The target was methylated-DNA--protein-cysteine methyltransferase.

Target sequence: MSSALPPLPMTDDSVFTPIPTRWDAVLDLPFGRLGLRCTTERVLALEYLPASTPAQAPASALGREVQAQLQAYCHDPDHRFDLPLDDVGTIFQRRVWALLRAIPRGRTLRYGEAAAQLGSAARAVGQACAANPFAPVVPCHRIVARAGLGGFAHSTDAQGELLRIKRWLLQHEGAMA

Starting minibinder sequence: NEELLEYYEREIEELRELLEILKEKYKGGDPEDRIFEFRLRNKILFEIDEYKEDYEEEKEKQQ

The two are predicted to dock like this:
């Protein structure tokens, strides 16, 4: 039984648009590098970036406020973000992202639990999480798969930078030892 | 049901192999290539999590 390569989210052009991404800041935070795009009034994107991405200080007042709140969160996991996030995403994506923001610090939901609350399926929740434009302010790290697969829990991907970021956030929040 | 658990395990293993292939393909790439790989890796990791959830749900049915 062979499997094809997994379907990429190819109908979403964000992954396969090769134009250079310009950042208004690249923040150096305890969990890693975070790219910021913003206007003077709105946060357009917060995106985890590879550690190799050169840091870039914010040049705008909103950018400095974003940095300050993220630094405050990294110091105190109970910090509540108060940032003017852009109004984007499909109706369903926004429902998923609102559910994520409702998960208290120190708690997590499984994909199936989140899907049940939304009247949907785990796959649709996962796709909306992957499309989250404001990590970690919209905390997709709080949706987790069960850790009941011994070999899978010790896989090579557990050493990857993105999973290290997720672990840092969950440990920081007290959701994970 | 054993066949379904093995299917999920195989799907997860294949996705992890894809992650390694992407890592090698974009190793030493310019900054845009590394950011592209990071975005793609993030989406694949969520798909792995979906299969892990399916595996665990199926395993619970056997309990």
């Amino acid at each position: 039984m062979s499997s094809a390569l997994p379907p990429l989210p190819m109908t979403d052009d964000s992954v396969f648009t090769p134009i250079p991404t310009r950042w208004d800041a690249v923040l150096d935070l305890p969990f890693g590098r975070l790219g910021l795009r913003c206007t003077t009034e709105r946060v357009l994107a917060l995106e985890y970036l590879p550690a190799s991405t050169p840091a870039q200080a914010p040049a705008s007042a909103l950018g400095r406020e974003v940095q300050a709140q993220l630094q405050a969160y990294c110091h105190d996991p109970d910090h509540r973000f108060d940032l003017p996030l852009d109004d984007v995403g499909t109706i369903f994506q926004r429902r998923v992202w609102a559910l994520l923001r409702a998960i208290p610090r120190g708690r997590t939901l499984r994909y199936g639990e989140a899907a049940a609350q939304l009247g949907s399926a785990a796959r649709a929740v996962g796709q909306a999480c992957a499309a989250n434009p404001f990590a970690p302010v919209v905390p997709c790290h709080r949706i987790v798969a069960r850790a009941g697969l011994g070999g899978f829990a010790h896989s090579t991907d557990a050493q990857g930078e993105l999973l290290r970021i997720k672990r840092w956030l969950l440990q920081h929040e007290g959701a994970m030892a | 049901n054993e066949e379904l658990l093995e299917y999920y395990e195989r799907e997860i293993e294949e996705l992890r192999e894809l992650l390694e292939i992407l890592k090698e393909k974009y190793k030493g790439g310019d900054p845009e290539d590394r950011i592209f790989e990071f975005r793609l890796r993030n989406k694949i990791l969520f798909e792995i999590d979906e299969y892990k959830e399916d595996y665990e749900e199926e395993k619970e049915k056997q309990q």

All structures and binding outcomes described here were computed, and none was measured in an experiment.

## Variant 1

Glu32Asp+Phe38Ser+Arg41Asn was predicted to be very harmful compared with the starting design, the initial running best. Binder Phe38 had nestled among target Tyr48, Leu49, Pro50, Glu161 and Leu162, while Glu32 met target Pro20 and Arg41 met target Leu162. The variant could not be placed reliably, so the lost aromatic ring was only a likely cause.

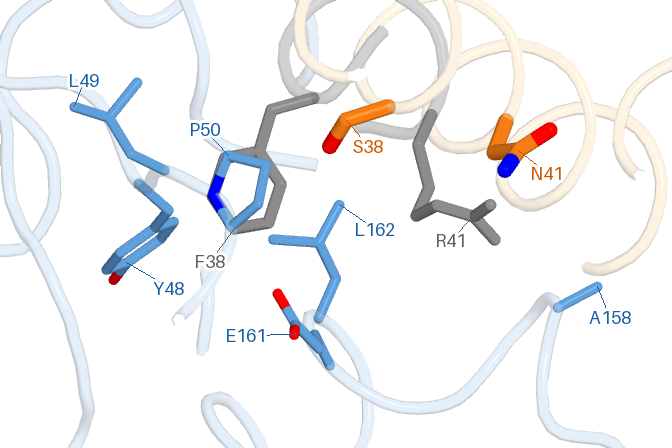
Phe38Ser and Arg41Asn, with old side chains in gray, new ones in orange, and target residues including Tyr48, Leu49 and Leu162 in blue. These views use one predicted model apiece and draw its polar contacts as dashes; the text counts only contacts that most of the models share.

## Variant 2

With Glu53Asp, predicted affinity was lower. The binder's glutamate had formed a salt bridge with target Arg110 and a hydrogen bond to the backbone of target Gly112. Aspartate keeps the charge but is one carbon shorter, suggesting that reach mattered, although its own contacts were uncertain.

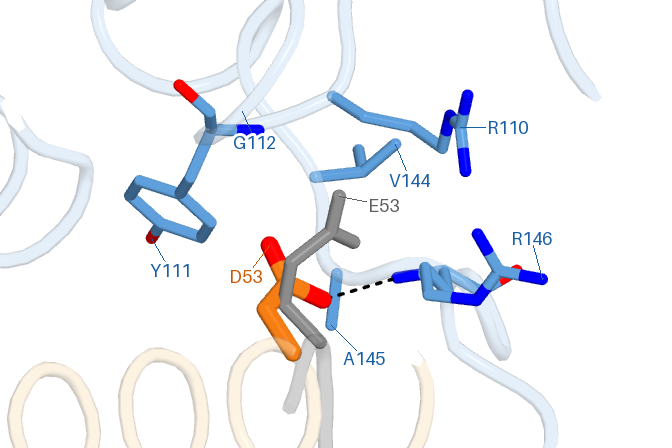
Glu53Asp with target Arg110, Tyr111 and Gly112.

## Variant 3

Leu15Phe+Leu19Ile+Phe38Ser was predicted to destabilize the complex greatly. Neither leucine, both on the binder's first helix, had held a consistent target contact. No dependable pose emerged, but a second large loss involving Phe38Ser pointed toward that ring without isolating it.

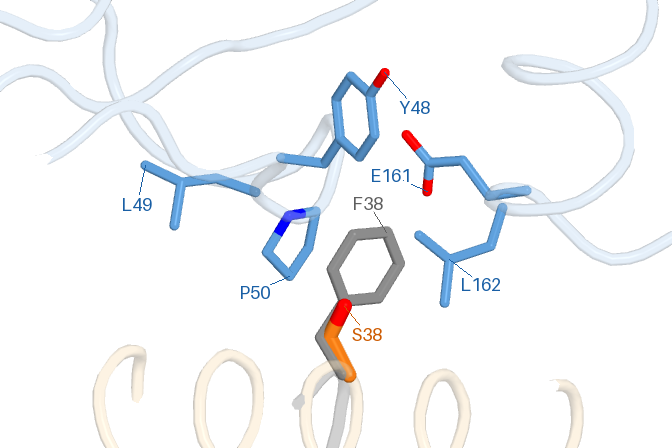
Phe38Ser, laid onto the earlier pose, with target Tyr48, Pro50 and Leu162.

## Variant 4

Arg39Lys reduced predicted binding. The binder's arginine had hydrogen-bonded to target Thr21 and paired with the negative charge of target Glu47. Lysine's placement was unresolved, but positive charge alone seemed insufficient, perhaps because arginine's broad guanidinium group can serve several partners at once.

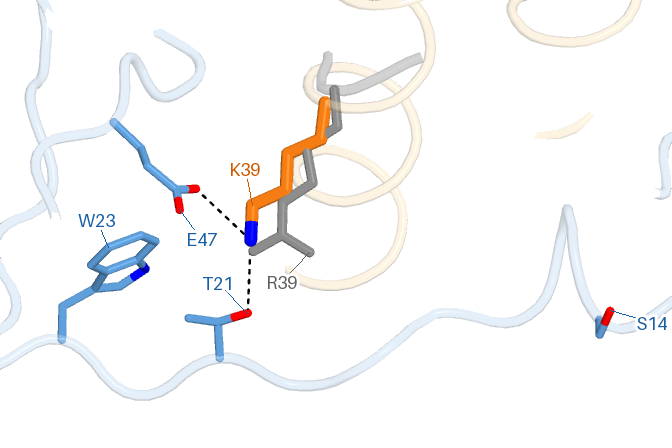
Arg39Lys with target Thr21, Trp23 and Glu47.

## Variant 5

Ile35Leu+Glu50Lys+Tyr55Phe was predicted to be harmful. Along the binder's second helix, Ile35 had rested on target Leu49, Glu50 on target Arg123 and Gly126, and Tyr55 on target Leu149. The altered branching, reversed charge and missing hydroxyl could not be separated, and the new contacts were unclear.

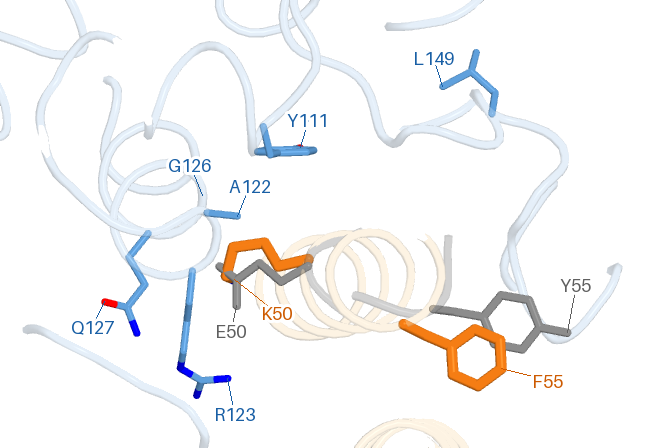
Glu50Lys and Tyr55Phe with target Arg123, Gly126 and Leu149.

## Variant 6

For Leu19Phe+Phe38Tyr+Glu53Tyr, predicted affinity was much lower. An added hydroxyl may have crowded the site around binder position 38, and tyrosine at 53 lacked the charge that had paired with target Arg110. Neither explanation could be checked without a trustworthy pose.

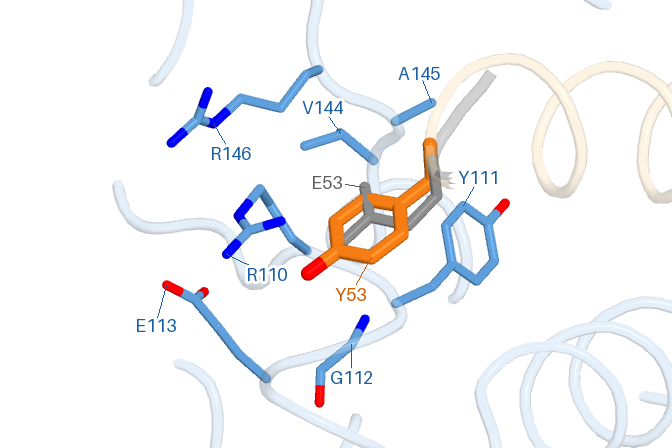
Glu53Tyr, superimposed on the earlier pose, with target Arg110, Gly112 and Arg146.

## Variant 7

Leu40Ile+Phe46Gln+Glu53Arg sharply reduced predicted binding. Binder Leu40 had touched target Val15, and Phe46 had sat against target Tyr111, Cys129, Ala130 and Cys140. A polar amide in that largely nonpolar site, or a positive charge near target Arg110, could have been responsible, though the new arrangement was uncertain.

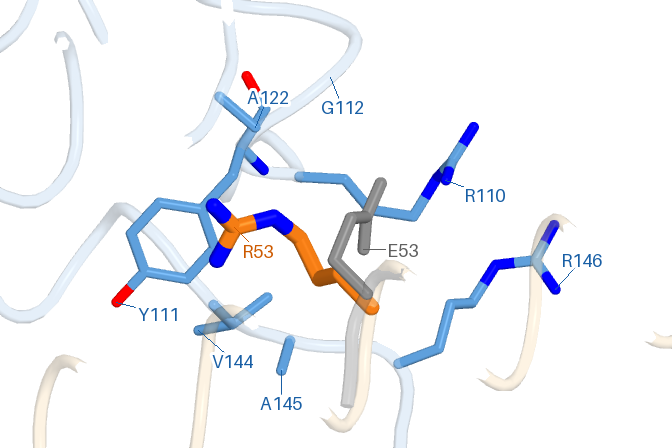
Glu53Arg, laid onto the earlier pose, with target Arg110, Tyr111 and Arg146.

## Variant 8

Arg39Trp was predicted to destabilize the complex. Tryptophan had no well-defined placement and could not supply the salt bridge to target Glu47. Together with the lysine result, this suggested that the site favored both the charge and the shape of arginine.

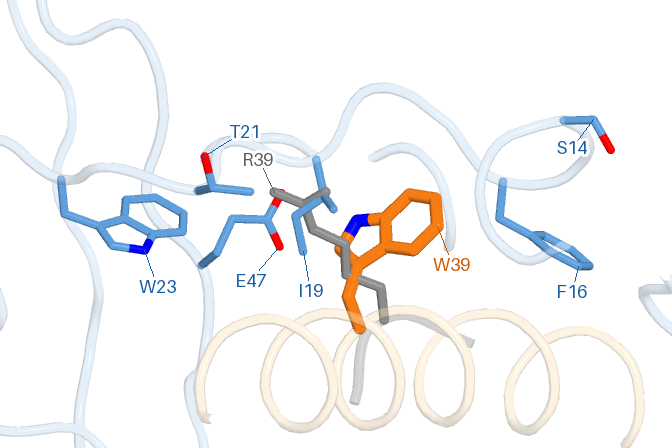
Arg39Trp with target Ile19, Thr21 and Glu47.

## Variant 9

On its own, Glu50Lys lowered predicted affinity. The replacement put a long, positive side chain where the binder had met target Arg123 and Gly126. It may have suited that surface poorly, but the model was too uncertain to distinguish charge from fit.

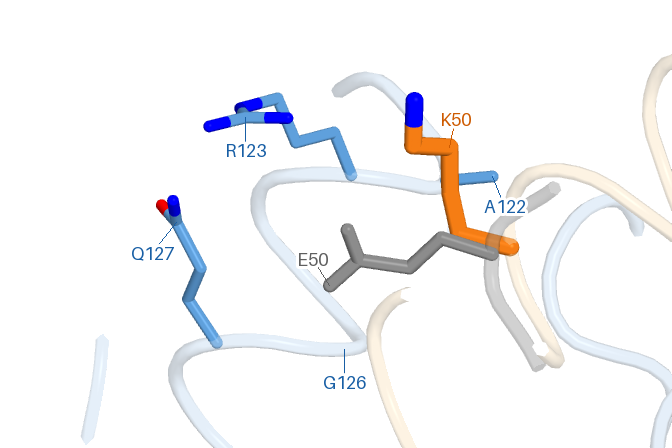
Glu50Lys with target Ala122, Arg123 and Gly126.

## Variant 10

Tyr7Leu+Glu47Met+Glu57Ala was predicted to be harmful. Binder Tyr7 and Glu47 had made no persistent target contact, and Glu57 had only grazed target Gly112. These contacts did not explain the loss, and the variant's own were unresolved.

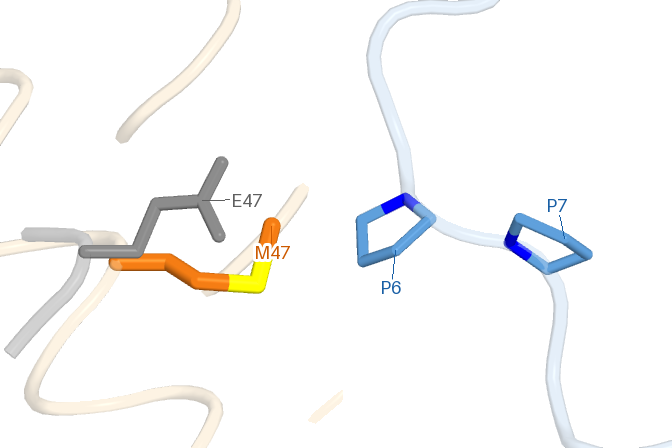
Binder Glu47Met with target Pro6 and Pro7.

## Variant 11

With Glu9Tyr+Lys43Pro+Glu50Ser, predicted binding was greatly reduced. Binder Lys43 had leaned on target Val15 from within the second helix. Proline lacks the backbone hydrogen that a helix needs and may have distorted the main binding surface, but no reliable structure confirmed this or cleared the other replacements.

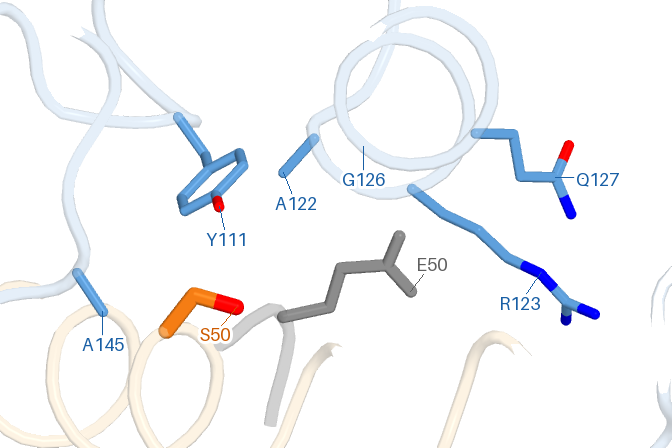
Glu50Ser, overlaid on the earlier pose, with target Tyr111, Arg123 and Gly126.

## Variant 12

Glu50Asp gave lower predicted affinity. Keeping the negative charge was not enough, possibly because the shorter side chain offered less hydrocarbon surface to target Arg123 and Gly126. Where the aspartate lay remained unclear.

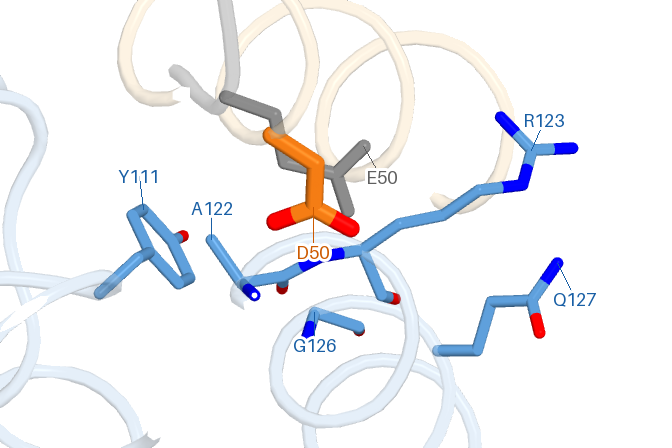
Glu50Asp with target Ala122, Arg123 and Gly126.

## Variant 13

Ile35Arg was predicted to destabilize the complex severely. The binder's isoleucine had made a hydrophobic contact with target Leu49. Arginine could not be positioned with confidence, but so large a loss from one replacement suggested that this patch tolerated a long, charged group poorly.

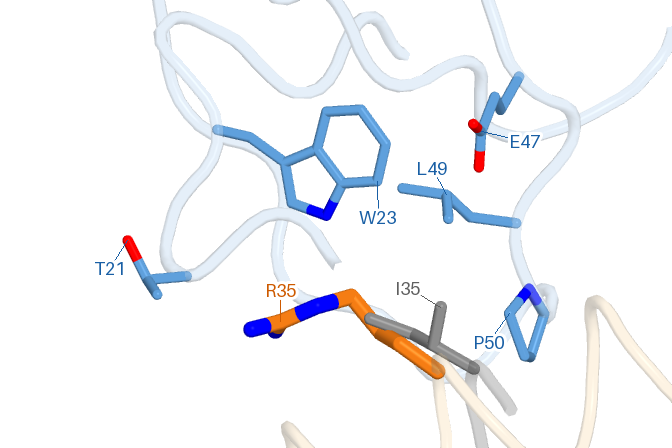
Ile35Arg with target Thr21, Trp23 and Leu49.

## Variant 14

Leu40Trp reduced predicted binding, and the starting design remained the running best. Binder Leu40 had lain against target Val15. The much larger indole may not have fitted there, although no firm pose was available to show a clash.

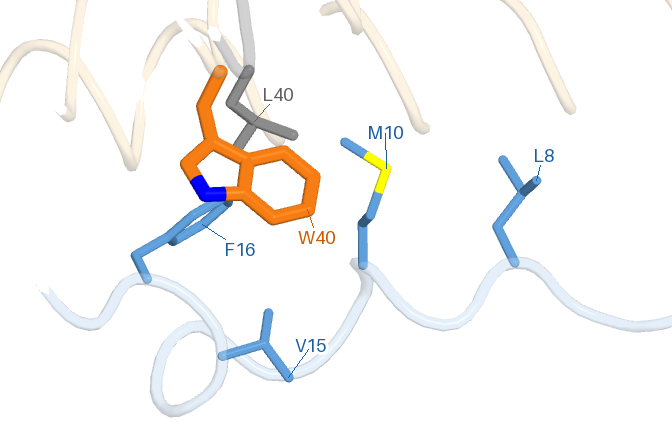
Leu40Trp with target Leu8, Met10 and Val15.

## Variant 15

Glu50Val was predicted to be very helpful, and this variant became the running best. Whereas glutamate had met target Arg123 and Gly126, valine settled against target Tyr111, Ala122 and Arg123. Binder Lys43 also gained a hydrogen bond to the backbone of target Ala130, and binder Tyr51 came to rest on target Arg123.

Despite the nearby arginine, the site apparently preferred a compact, nonpolar side chain that could meet a ring and a methyl group. That reading also fitted the losses with lysine and aspartate, since charged groups are costly to remove from water.

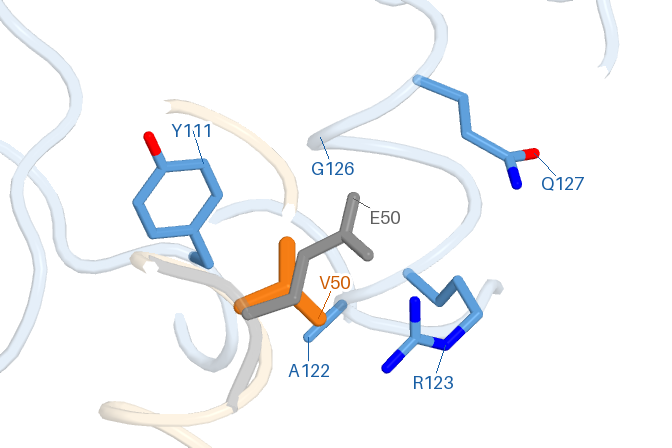
Glu50Val with target Tyr111, Ala122 and Arg123.

## Variant 16

Adding Phe36Trp to the Val50 design left predicted binding essentially unchanged, and it was not carried forward. The larger ring kept target Val15 and Phe16 and also reached Thr17 and Ile19, while binder Glu56 picked up target Gly148. However, binder Lys43 lost its hydrogen bonds to target Ser14 and the Ala130 backbone, so gains and losses may have cancelled.

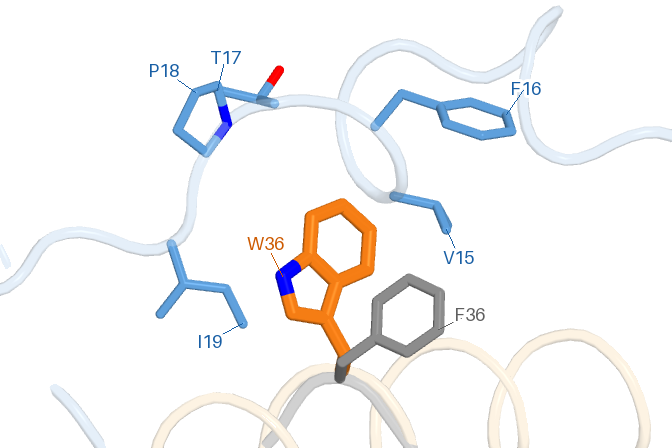
Phe36Trp with target Val15, Phe16, Thr17 and Ile19.

## Variant 17

Pro31Gln+Asn42Phe+Leu45Met was predicted to stabilize the complex, and all three joined Val50 in the running best. Binder Asn42 had touched only target Leu162, whereas phenylalanine also reached target Tyr48, Ala130 and Cys140. Binder Gln31 merely brushed target Thr53 and Pro54, and Met45 kept target Leu163 while giving up Asp157 and Leu162.

Nearby, binder Glu32 and Ile35 traded target Ile19 for Thr21, and binder Arg39 moved a hydrogen bond from the backbone of target Thr17 to that of Ile19. Fuller hydrophobic packing by Phe42 was a plausible contributor, but no replacement was tested alone.

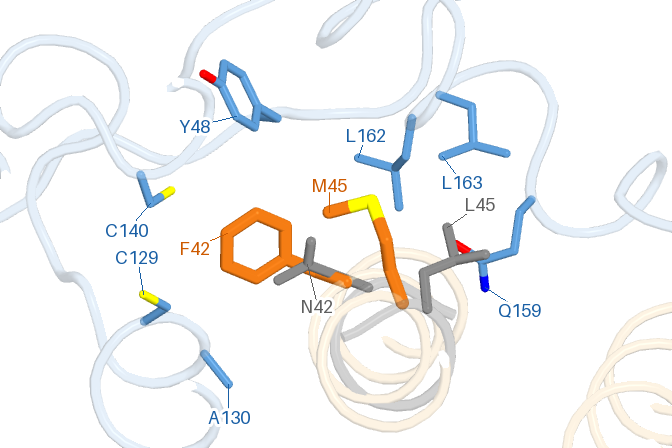
Asn42Phe and Leu45Met with target Tyr48, Ala130, Cys140 and Leu163.

## Variant 18

With Glu20Gln+Asp33Leu+Asp49Gly, predicted affinity was far lower than for the new running best. Binder Asp49 had hydrogen-bonded to target Tyr111 and formed a salt bridge with target Lys166, whereas glycine only skimmed target Tyr111 and Ala145. The binder shifted and gained contacts with target Phe16 and Thr53, but its Arg39 and Arg41 lost hydrogen bonds to the target backbone, and its Tyr51 left target Arg123. Removing the carboxylate and loosening the helix with glycine could both have hurt, as could the accompanying replacements.

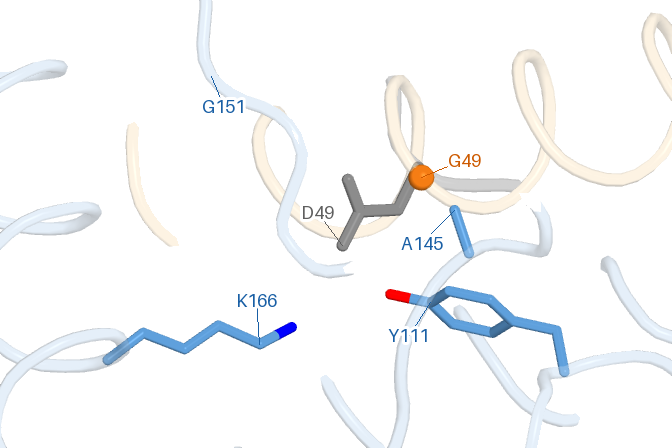
Asp49Gly with target Tyr111, Ala145 and Lys166.

## Variant 19

Arg16Lys+Glu20Gln+Asp33Leu was predicted to be strongly harmful. Binder positions 16 and 20 lost faint contacts with target Ser155 and Ala158, respectively, and position 33 had no stable partner before or after. Despite new contacts from binder Gln31 and Glu37, Arg41 lost its hydrogen bond to target Ala158, and Tyr51 and Tyr55 parted from target Arg123 and Leu149. Because Glu20Gln+Asp33Leu also appeared in the previous variant, that pair may have acted indirectly in both.

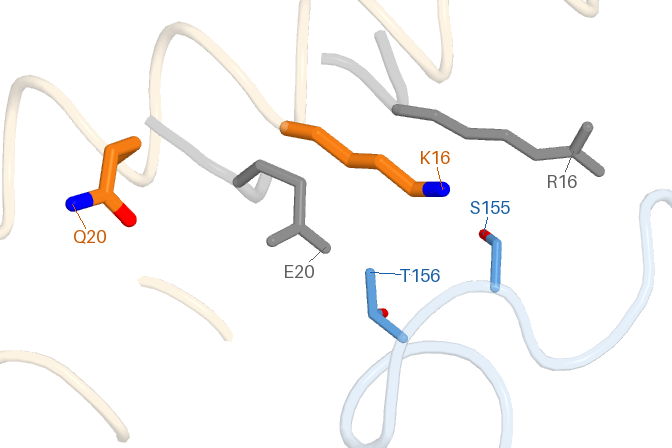
Arg16Lys and Glu20Gln, with the old binder laid onto the new pose, beside target Ser155 and Thr156.

## What the predictions favored

The overall best was variant 17, carrying Pro31Gln+Asn42Phe+Leu45Met+Glu50Val, with much higher predicted affinity than the starting design.

Final sequence: NEELLEYYEREIEELRELLEILKEKYKGGDQEDRIFEFRLRFKIMFEIDVYKEDYEEEKEKQQ

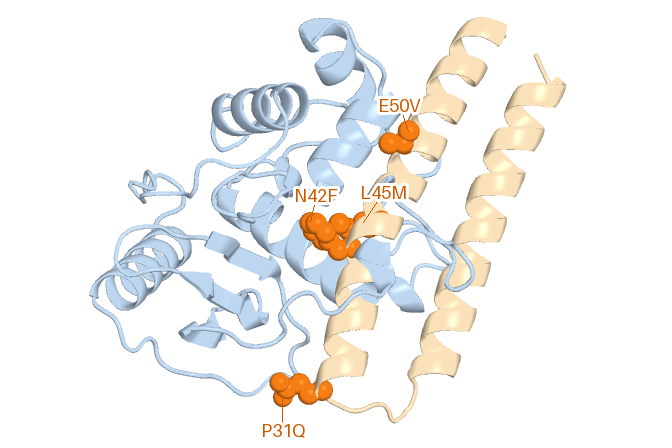
The whole final complex, with the target in pale blue, the binder in pale orange and the side chains that differ from the start as orange spheres.

The predictions favored a binder whose second helix presented a long nonpolar face. The clearest gain came from a compact hydrophobic residue at position 50, against target Tyr111, Ala122 and Arg123. Single replacements also supported keeping aliphatic side chains at binder Ile35 and Leu40. Binder Phe38, Phe42 and Phe46 covered the target surface from Tyr48 and Leu162 to Cys140 and Tyr111, though the case for each ring came from combined replacements.

Among the binder's polar residues, the predictions favored arginine at 39 for target Glu47 and full-length glutamate at 53 for target Arg110. Aspartate at 49, facing target Tyr111 and Lys166, probably mattered too.

They argued against charge at binder position 50, arginine at 35 and tryptophan at 39 or 40, while extra bulk at 36 brought no net gain. Less directly, they discouraged proline or glycine within the binding helix, and changing residues such as binder Glu20 and Asp33 merely because they made little contact with the target.